User: The target is a flavodoxin-like domain-containing protein from Bacillota.

Target sequence: MKSLIIYSSTYKGNTKRIAEVLGEPINADLVNLKSFKDINIKDYDLIGFGSGVYKESLSPQLFDCIEILNLQGKHVFVFSTSGVGLTFYNKKLMNLLVSKGAICKGSFACKGSFVSKDFSDNKIFEIMSKFSKGHPNQKDFSKADNFINKIAT

Starting minibinder sequence: MKEVKSLKKALEQLKEQYEIIKKNGENSDDLEAKIFDAAMQAYELLADPNVSKKEKKKLEKIISELDELDEKIQ

The two are predicted to dock like this:
Amino acid sequence: MKSLIIYSSTYKGNTKRIAEVLGEPINADLVNLKSFKDINIKDYDLIGFGSGVYKESLSPQLFDCIEILNLQGKHVFVFSTSGVGLTFYNKKLMNLLVSKGAICKGSFACKGSFVSKDFSDNKIFEIMSKFSKGHPNQKDFSKADNFINKIAT
Amino acid sequence: MKEVKSLKKALEQLKEQYEIIKKNGENSDDLEAKIFDAAMQAYELLADPNVSKKEKKKLEKIISELDELDEKIQ
Repeated sequence: MKSLIIYSSTYKGNTKRIAEVLGEPINADLVNLKSFKDINIKDYDLIGFGSGVYKESLSPQLFDCIEILNLQGKHVFVFSTSGVGLTFYNKKLMNLLVSKGAICKGSFACKGSFVSKDFSDNKIFEIMSKFSKGHPNQKDFSKADNFINKIAT
Repeated sequence: MKEVKSLKKALEQLKEQYEIIKKNGENSDDLEAKIFDAAMQAYELLADPNVSKKEKKKLEKIISELDELDEKIQ
């Protein structure tokens, strides 16, 4: 099984670190969309897509990337890092992938640290920032490892 | 506090829904959305200056349990 992880990571490297942890057990090639090159996915069997969460959504660059890929019959998974760290944020991208003929193998999320004032003066963001402090951490890495081993079976 | 008590009740209902979905092999989309809504309500209450320290600790536990439930679904 040949594996690829496509990610967009533009803040503190939270998503990049998780992509690395997910990629290691499956010996995945990693691609950062910021350095996007013409990628031929034809020879990959499993493709992961991941980003941070901004304005309640994964990166628009991921959505744009998926629109131009030939995903019919490919196995896919989605991952994200956010202040909340819940898989609900992944649903829109998962729905797009399935609509393109991909077979979704799973969804992963964890908390990733952020500075609340970079996003909002809202007190809720301050609370989320407190709960995400120090994330991703070793427990998050263990959860990511468990997730990808389950997907690869 | 009514809001915290209501949220704790919601958490227990979500745990029950999880067991039913798991037993029947059903789609989890609705449960995932409800977990998110409950988590956001808990964060909103934590930001409320009128919520006591004791109630805030209950909210923190509720958030932790919601996180665990979301993980179990996946």

Advisor: All the structures and binding effects discussed here come from computation, and none has been measured.

User: The first variant changes the binder's Gln13 to Glu and Phe36 to Tyr. Gln13 has no steady target contact, while Phe36 lies against target Phe88 and Tyr89. What happens?

Advisor: Predicted affinity is about the same, so the starting design remains the baseline. Glu13 finds no steady partner either. Tyr36 keeps the aromatic packing and adds a hydrogen bond to target Tyr89, without evident benefit.

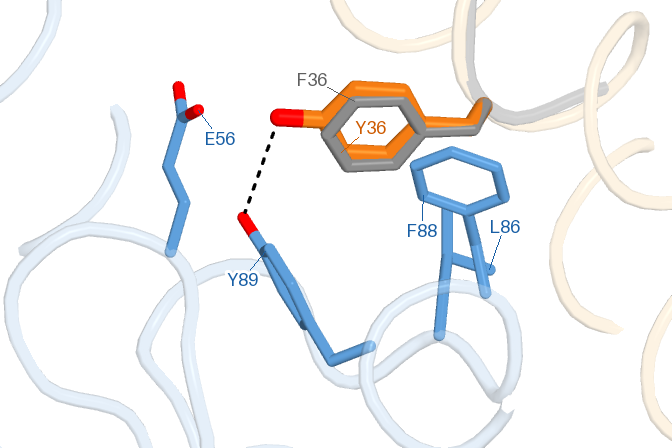
Phe36 to Tyr near target Phe88 and Tyr89, with the old side chain gray, the new one orange and target residues blue. Here and below, any dashes link polar atoms that lie close in one sampled model; the text goes by what most predictions agree on, which may be fewer bonds.

User: Binder Glu60 rests on target Phe131. What about Glu60 to Asn?

Advisor: Predicted affinity decreases sharply. Asn60 still touches Phe131, but binder Ile63 loses that ring and binder Asp70 stops packing on target Thr87. The shorter residue, less suited to a helix, may unsettle the binder's third helix.

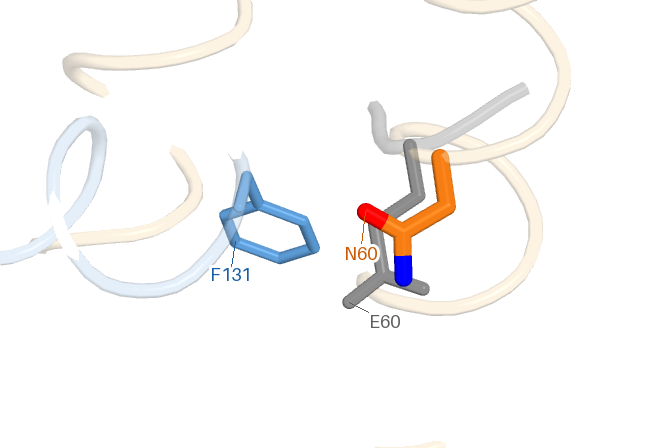
Glu60 to Asn beside target Phe131.

User: And Ala47 to Trp with Glu71 to Asp? Ala47 sits against target Lys123 and Ile124, and Glu71 packs and forms a salt bridge with target Lys143.

Advisor: This variant is much less likely to bind, by the model. Trp47 trades target Ile124 for Ile127, while Asp71 keeps the salt bridge without the packing. Binder Ile63 also leaves target Phe131. The bulky ring may fit poorly, though either mutation could be responsible.

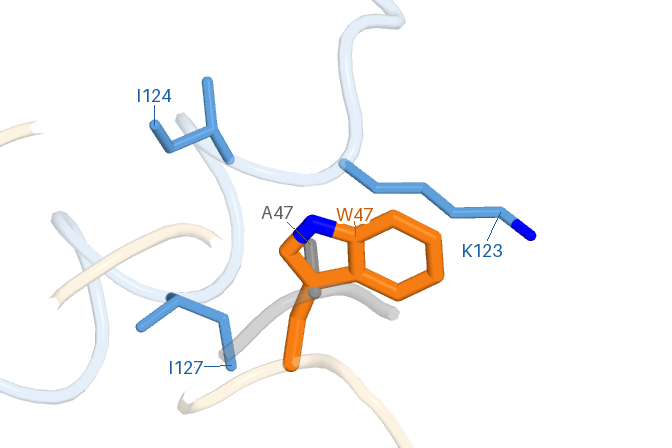
Ala47 to Trp among target Lys123, Ile124 and Ile127.

User: What does Glu32 to Tyr do, given Glu32's salt bridge with target Lys91?

Advisor: It makes little difference to predicted affinity, and the baseline stays. Tyr32 lies on target Thr87 and Phe88 instead, so packing can apparently substitute for the charge pair.

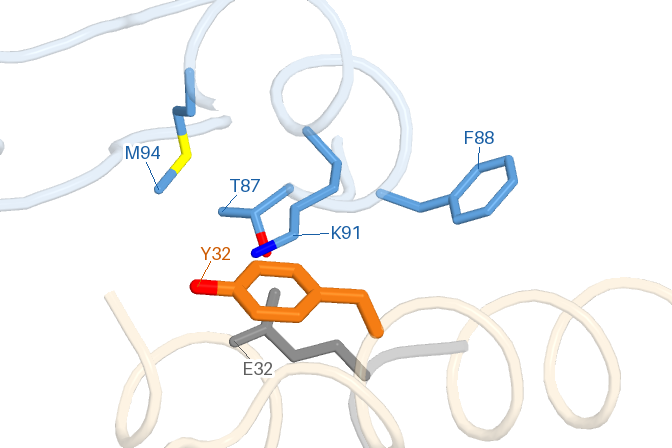
Glu32 to Tyr near target Thr87, Phe88 and Lys91.

User: Binder Ala33 touches target Phe88. How does Ala33 to Thr fare?

Advisor: Predicted affinity increases, and this becomes the baseline. Thr33 stays on Phe88, and binder Asp29 gains a backbone hydrogen bond with target Lys91, although binder Glu71 loses its salt bridge with target Lys143. The slightly larger side chain may fit the aromatic ring more snugly.

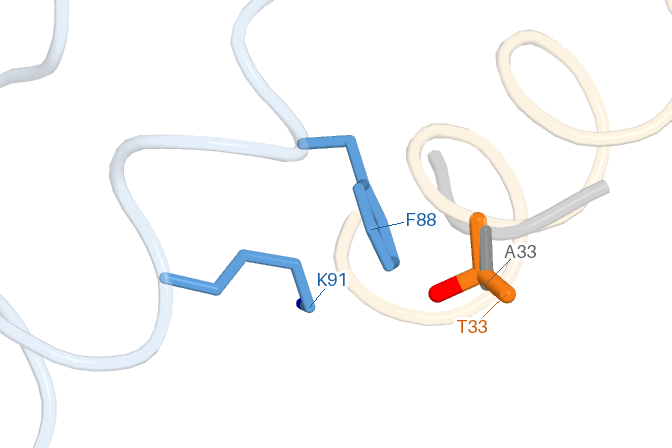
Ala33 to Thr beside target Phe88 and Lys91.

User: Now take Ala39 to Lys with Leu46 to Phe. Ala39 grazes target Leu86, and Leu46 nestles against target Ile127 and Phe131.

Advisor: The model rates this pair far less likely to bind and cannot place the binder reliably, so there are no new contacts to interpret. A charge near a leucine or a rigid ring in a tight space could each be disruptive.

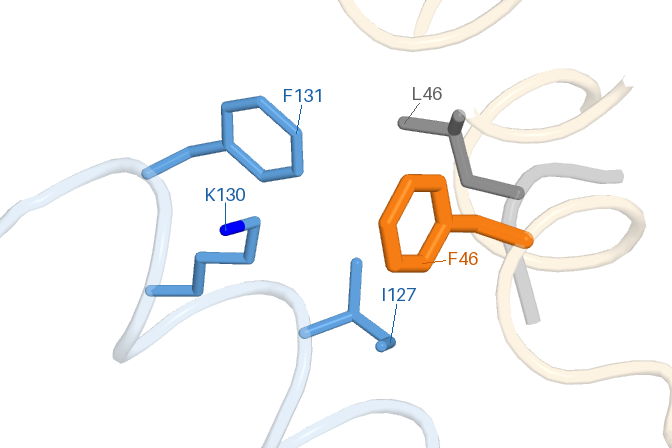
Leu46 to Phe near target Ile127, Lys130 and Phe131.

User: What about Asp70 to Tyr? Asp70 packs against target Leu86 and Thr87 and hydrogen-bonds to Thr87's side chain and backbone.

Advisor: There is a large decrease in predicted affinity, with no dependable binding arrangement. A compact carboxylate suits the hydrogen-bond donors on this stretch of the target, and tyrosine is probably too large to take its place.

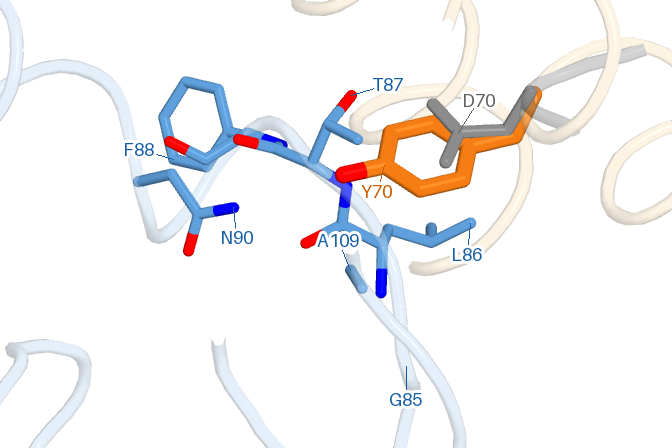
Asp70 to Tyr near target Leu86 and Thr87, with the variant overlaid on the earlier design's pose.

User: Suppose we change Glu44 to Ile and Glu71 to Gln. They contact target Ile124 and Lys143, respectively.

Advisor: Predicted affinity decreases. Ile44 stays on Ile124, while Gln71 moves to target Phe108. Binder Gln74 exchanges target Phe108 and Ala109 for Ser107, and binder Ile35 leaves target Leu86. Removing the charge near Lys143 may disturb the binder's tail, but the mutations' effects cannot be separated.

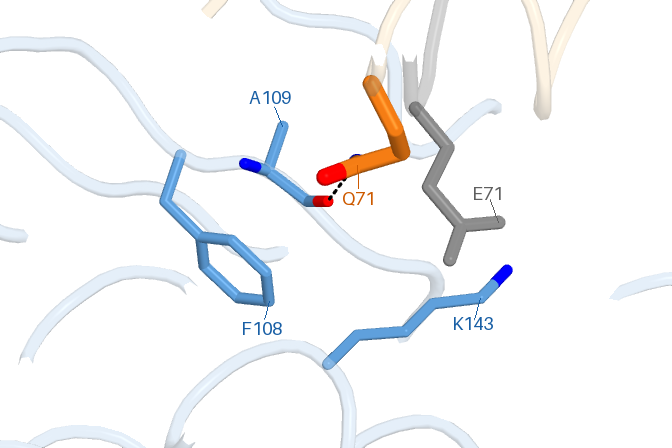
Glu71 to Gln near target Phe108, Ala109 and Lys143.

User: And Phe36 to Leu with Ala47 to Ser? Phe36 meets target Phe88 and Tyr89, and Ala47 meets target Lys123 and Ile124.

Advisor: By the model, binding is much less likely. Leu36 keeps both partners and adds target Leu86, while Ser47 loses Ile124. Giving up an aromatic ring could matter, as could bringing a hydroxyl to a greasy surface.

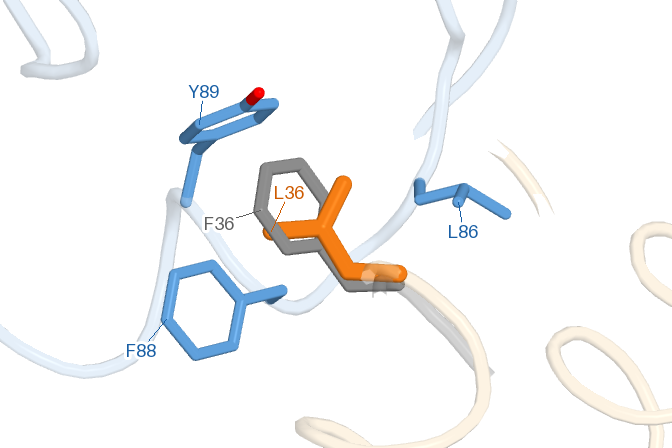
Phe36 to Leu among target Leu86, Phe88 and Tyr89.

User: How about Glu32 to Thr with Ile63 to Met? Glu32 pairs with target Lys91, and Ile63 leans on target Phe131.

Advisor: Predicted affinity holds roughly steady, so neither is kept. Thr32 packs against target Phe88 and Lys91, and Met63 stays on Phe131. Elsewhere, new polar contacts may offset lost ones, including binder Tyr43's packing on that ring.

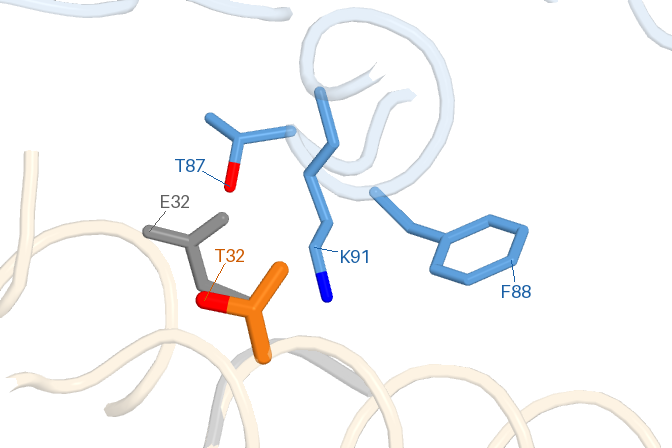
Glu32 to Thr near target Thr87, Phe88 and Lys91.

User: What follows from Ala47 to Gly with Ile73 to Tyr? Ala47 contacts target Lys123 and Ile124, while Ile73 only brushes target Thr87.

Advisor: The variant is less likely to bind, by the model. Gly47 hardly reaches target Lys123 and Ile127, Tyr73 has no lasting contact, and binder Glu44 loses target Ile124. Glycine removes a packing methyl group and tends to loosen helices, which may contribute.

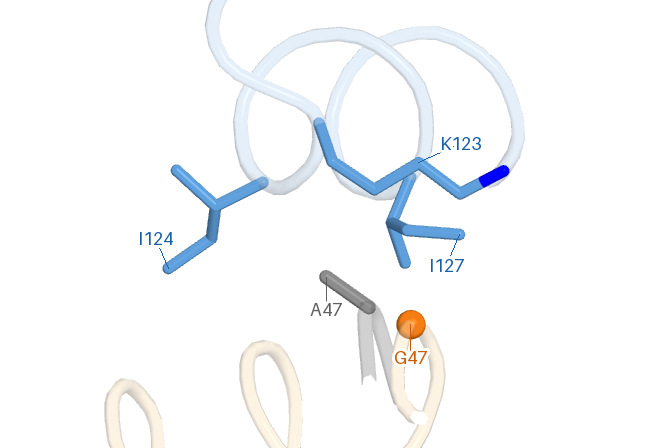
Ala47 to Gly near target Lys123, Ile124 and Ile127.

User: Consider Leu46 to Gln with Glu71 to Asp. Leu46 lies on target Ile127 and Phe131, and Glu71 on target Lys143.

Advisor: Predicted affinity decreases steeply. Gln46 keeps the same neighbors, and Asp71 even forms a salt bridge with Lys143. A polar amide plausibly suits that hydrophobic patch poorly, but Asp71 also appeared in an earlier large loss and cannot be cleared.

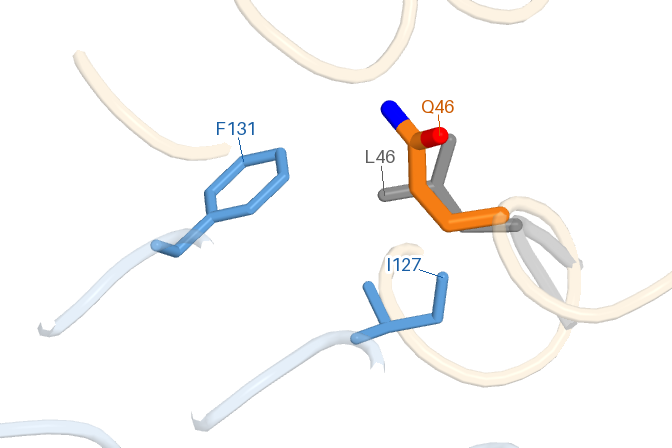
Leu46 to Gln beside target Ile127 and Phe131.

User: What does Phe36 to Tyr do alone, where Phe36 packs on target Phe88 and Tyr89?

Advisor: Predicted affinity is essentially unchanged, and Phe36 stays. Tyr36 retains both partners, touches target Leu86 and hydrogen-bonds to target Glu56. The ring seems to do the work, with the hydroxyl merely tolerated.

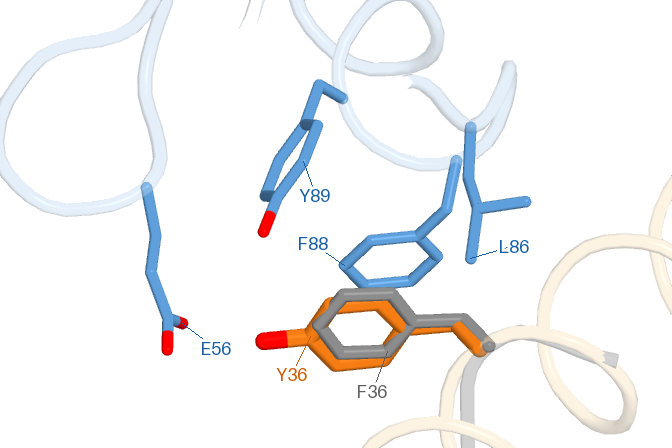
Phe36 to Tyr among target Glu56, Leu86, Phe88 and Tyr89.

User: Binder Gln74 touches target Thr87 and Phe108, hydrogen-bonds to target Ala109's backbone, and uses its own backbone to bond with target Lys150. What about Gln74 to Arg?

Advisor: The model makes this far less likely to bind. Arg74 keeps Thr87 and Ala109 but loses Phe108 and Lys150. Its positive charge may be unwelcome near target Lys143 and Lys150.

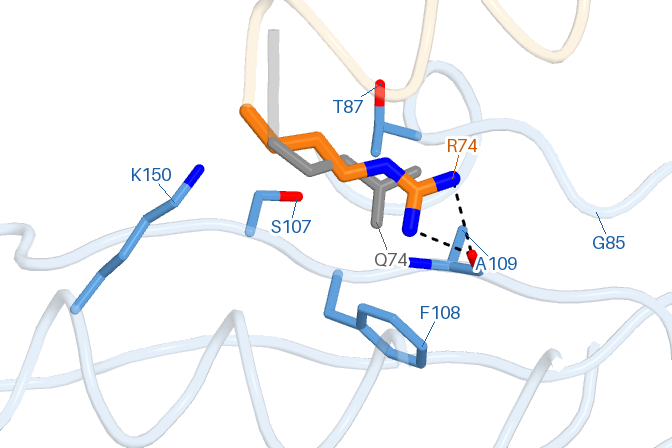
Gln74 to Arg near target Thr87, Phe108, Ala109 and Lys150.

User: And Ile35 to Thr with Ala47 to Arg? Ile35 contacts target Leu86, and Ala47 target Lys123 and Ile124.

Advisor: Predicted affinity decreases greatly. Thr35 has no steady target contact, and Arg47 lies on target Ile124 and Ile127, from which binder Glu44 and Tyr43 respectively withdraw. Arginine may crowd its neighbors, although the lost packing at binder position 35 could also count.

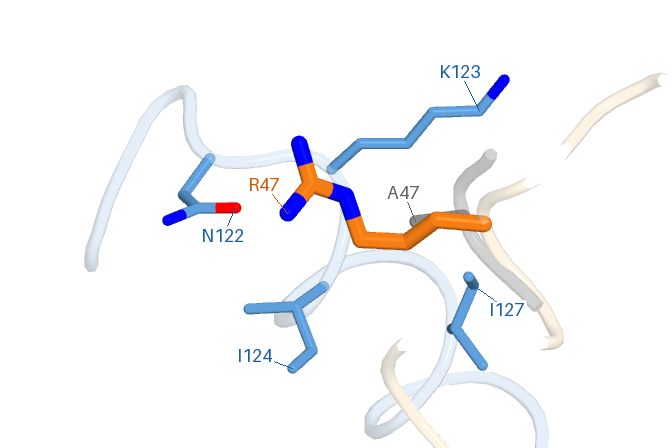
Ala47 to Arg near target Lys123, Ile124 and Ile127.

User: What about Glu32 to Asp with Asp70 to Asn? Glu32 has its salt bridge with target Lys91, and Asp70 grips target Leu86 and Thr87.

Advisor: Binding becomes much less likely, by the model. Asp32 keeps the salt bridge, though binder Asp29 loses its own. Asn70 still hydrogen-bonds to Thr87 and adds target Gly85's backbone. The contacts do not readily explain so large a loss. Since binder position 32 has tolerated other residues, I suspect the missing charge at 70.

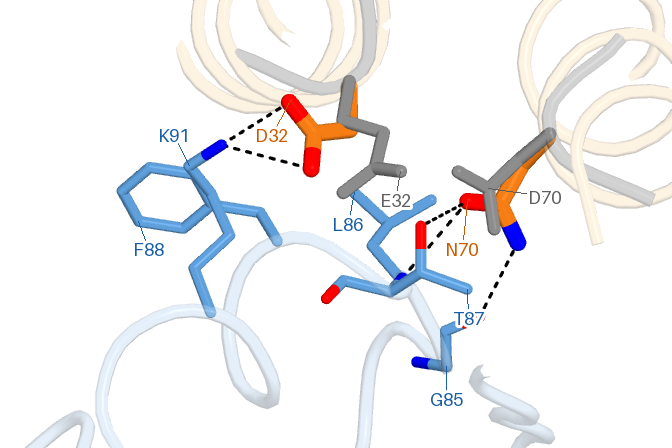
Asp70 to Asn and Glu32 to Asp near target Gly85, Leu86, Thr87 and Lys91.

User: Take Asp67 to Tyr with Ile73 to Asn. Asp67 forms a salt bridge with target Lys111, and Ile73 skims target Thr87.

Advisor: The decrease in predicted affinity is large. Tyr67 packs on target Val84, Leu86 and Lys111 and hydrogen-bonds to Val84's backbone, while Asn73 makes no steady contact. Binder Met40 also loses target Met128. The new packing may not repay the lost salt bridge, or Ile73 may support the binder's fold.

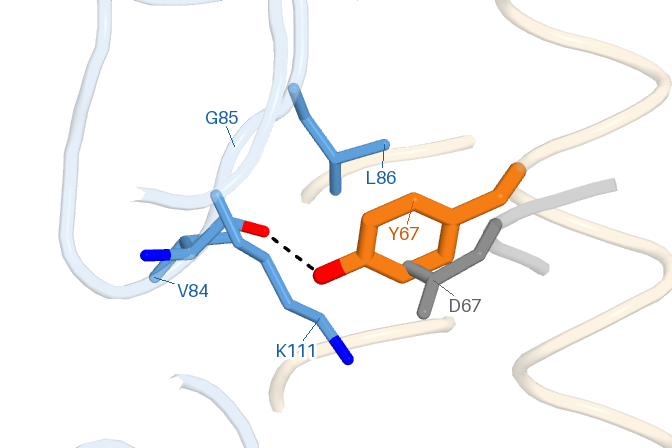
Asp67 to Tyr among target Val84, Leu86 and Lys111.

User: How does Glu32 to Ile with Gln74 to Met fare? Glu32 pairs with target Lys91, and Gln74 contacts target Thr87, Phe108, Ala109 and Lys150.

Advisor: This variant is more likely to bind, by the model, and becomes the baseline. Ile32 packs on target Phe88 and Lys91, and binder Thr33 gains a hydrogen bond to that lysine. Met74 lies across target Thr87, Ser107, Phe108 and Ala109, keeping the backbone bond to Lys150. Added nonpolar packing probably helps, though neither mutation can take the credit alone.

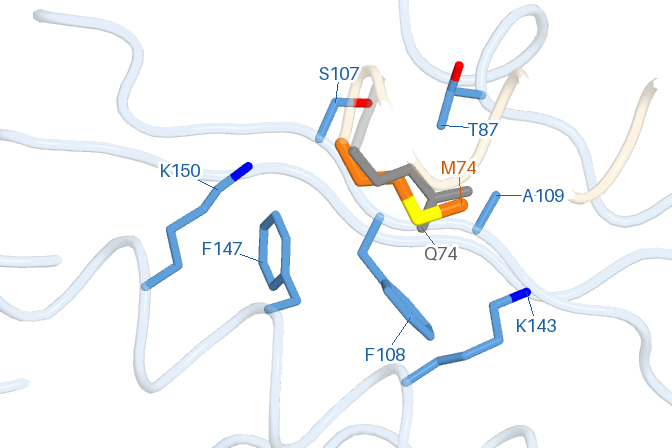
Gln74 to Met among target Thr87, Ser107, Phe108, Ala109 and Lys150.

User: And Asp29 to Glu with Glu44 to Thr? Asp29 rests on target Lys91, and Glu44 on target Ile124.

Advisor: Predicted affinity barely moves, so the baseline stands. Both keep their partners, and Glu29 adds a hydrogen bond to target Asn95, perhaps too exposed to water to matter.

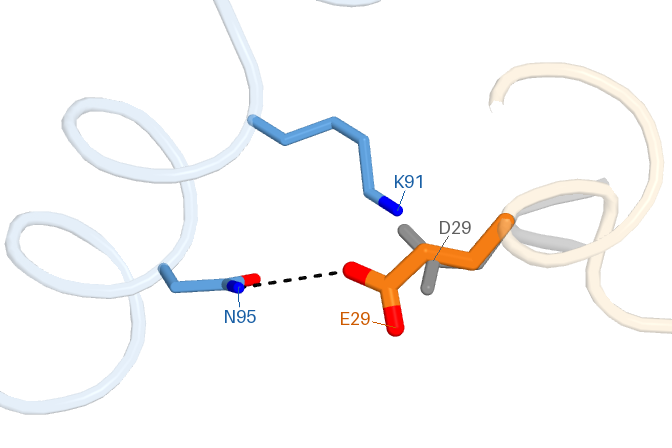
Asp29 to Glu beside target Lys91 and Asn95.

User: Which design is best overall?

Advisor: It is the one carrying Glu32 to Ile, Ala33 to Thr and Gln74 to Met. Its interface is confidently modelled, and its predicted affinity is far above that of the starting design.

Final sequence: MKEVKSLKKALEQLKEQYEIIKKNGENSDDLITKIFDAAMQAYELLADPNVSKKEKKKLEKIISELDELDEKIM

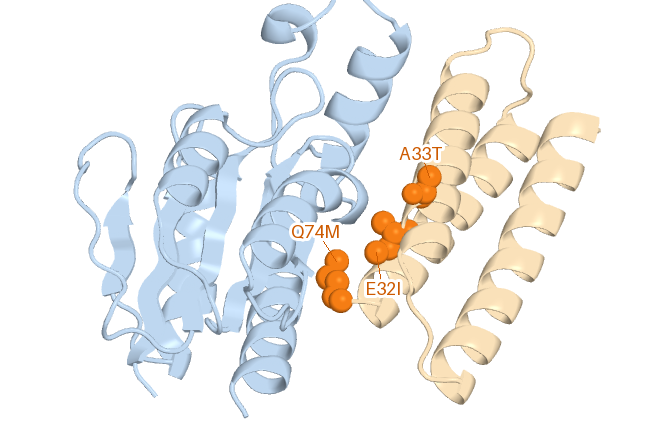
The final complex, with the target pale blue, the binder pale orange and side chains that differ from the start as orange spheres.

User: What does this target want from a binder?

Advisor: The predictions favor a largely nonpolar face on the binder's second helix. Ile32, Thr33 and Phe or Tyr at 36 cover the area around target Phe88. Binder Met40, Tyr43, Leu46 and Ala47 meet the target helix running from Lys123 to Phe131. Alanine looks safest at 47, although every replacement there came with another mutation.

On the binder's third helix, they favor Glu60 and a hydrophobic residue at 63 against target Phe131, Asp70 at target Thr87 and, less certainly, Asp67 and Glu71 near target Lys111 and Lys143. At binder position 74, a flexible, uncharged methionine suits the target strand around Phe108.

The predictions argue against Asn at binder position 60, a bulky ring at 70 and positive charge at 74, and more tentatively against disturbing 46 and 47. An extra hydrogen bond or salt bridge is not by itself a reason to expect tighter binding.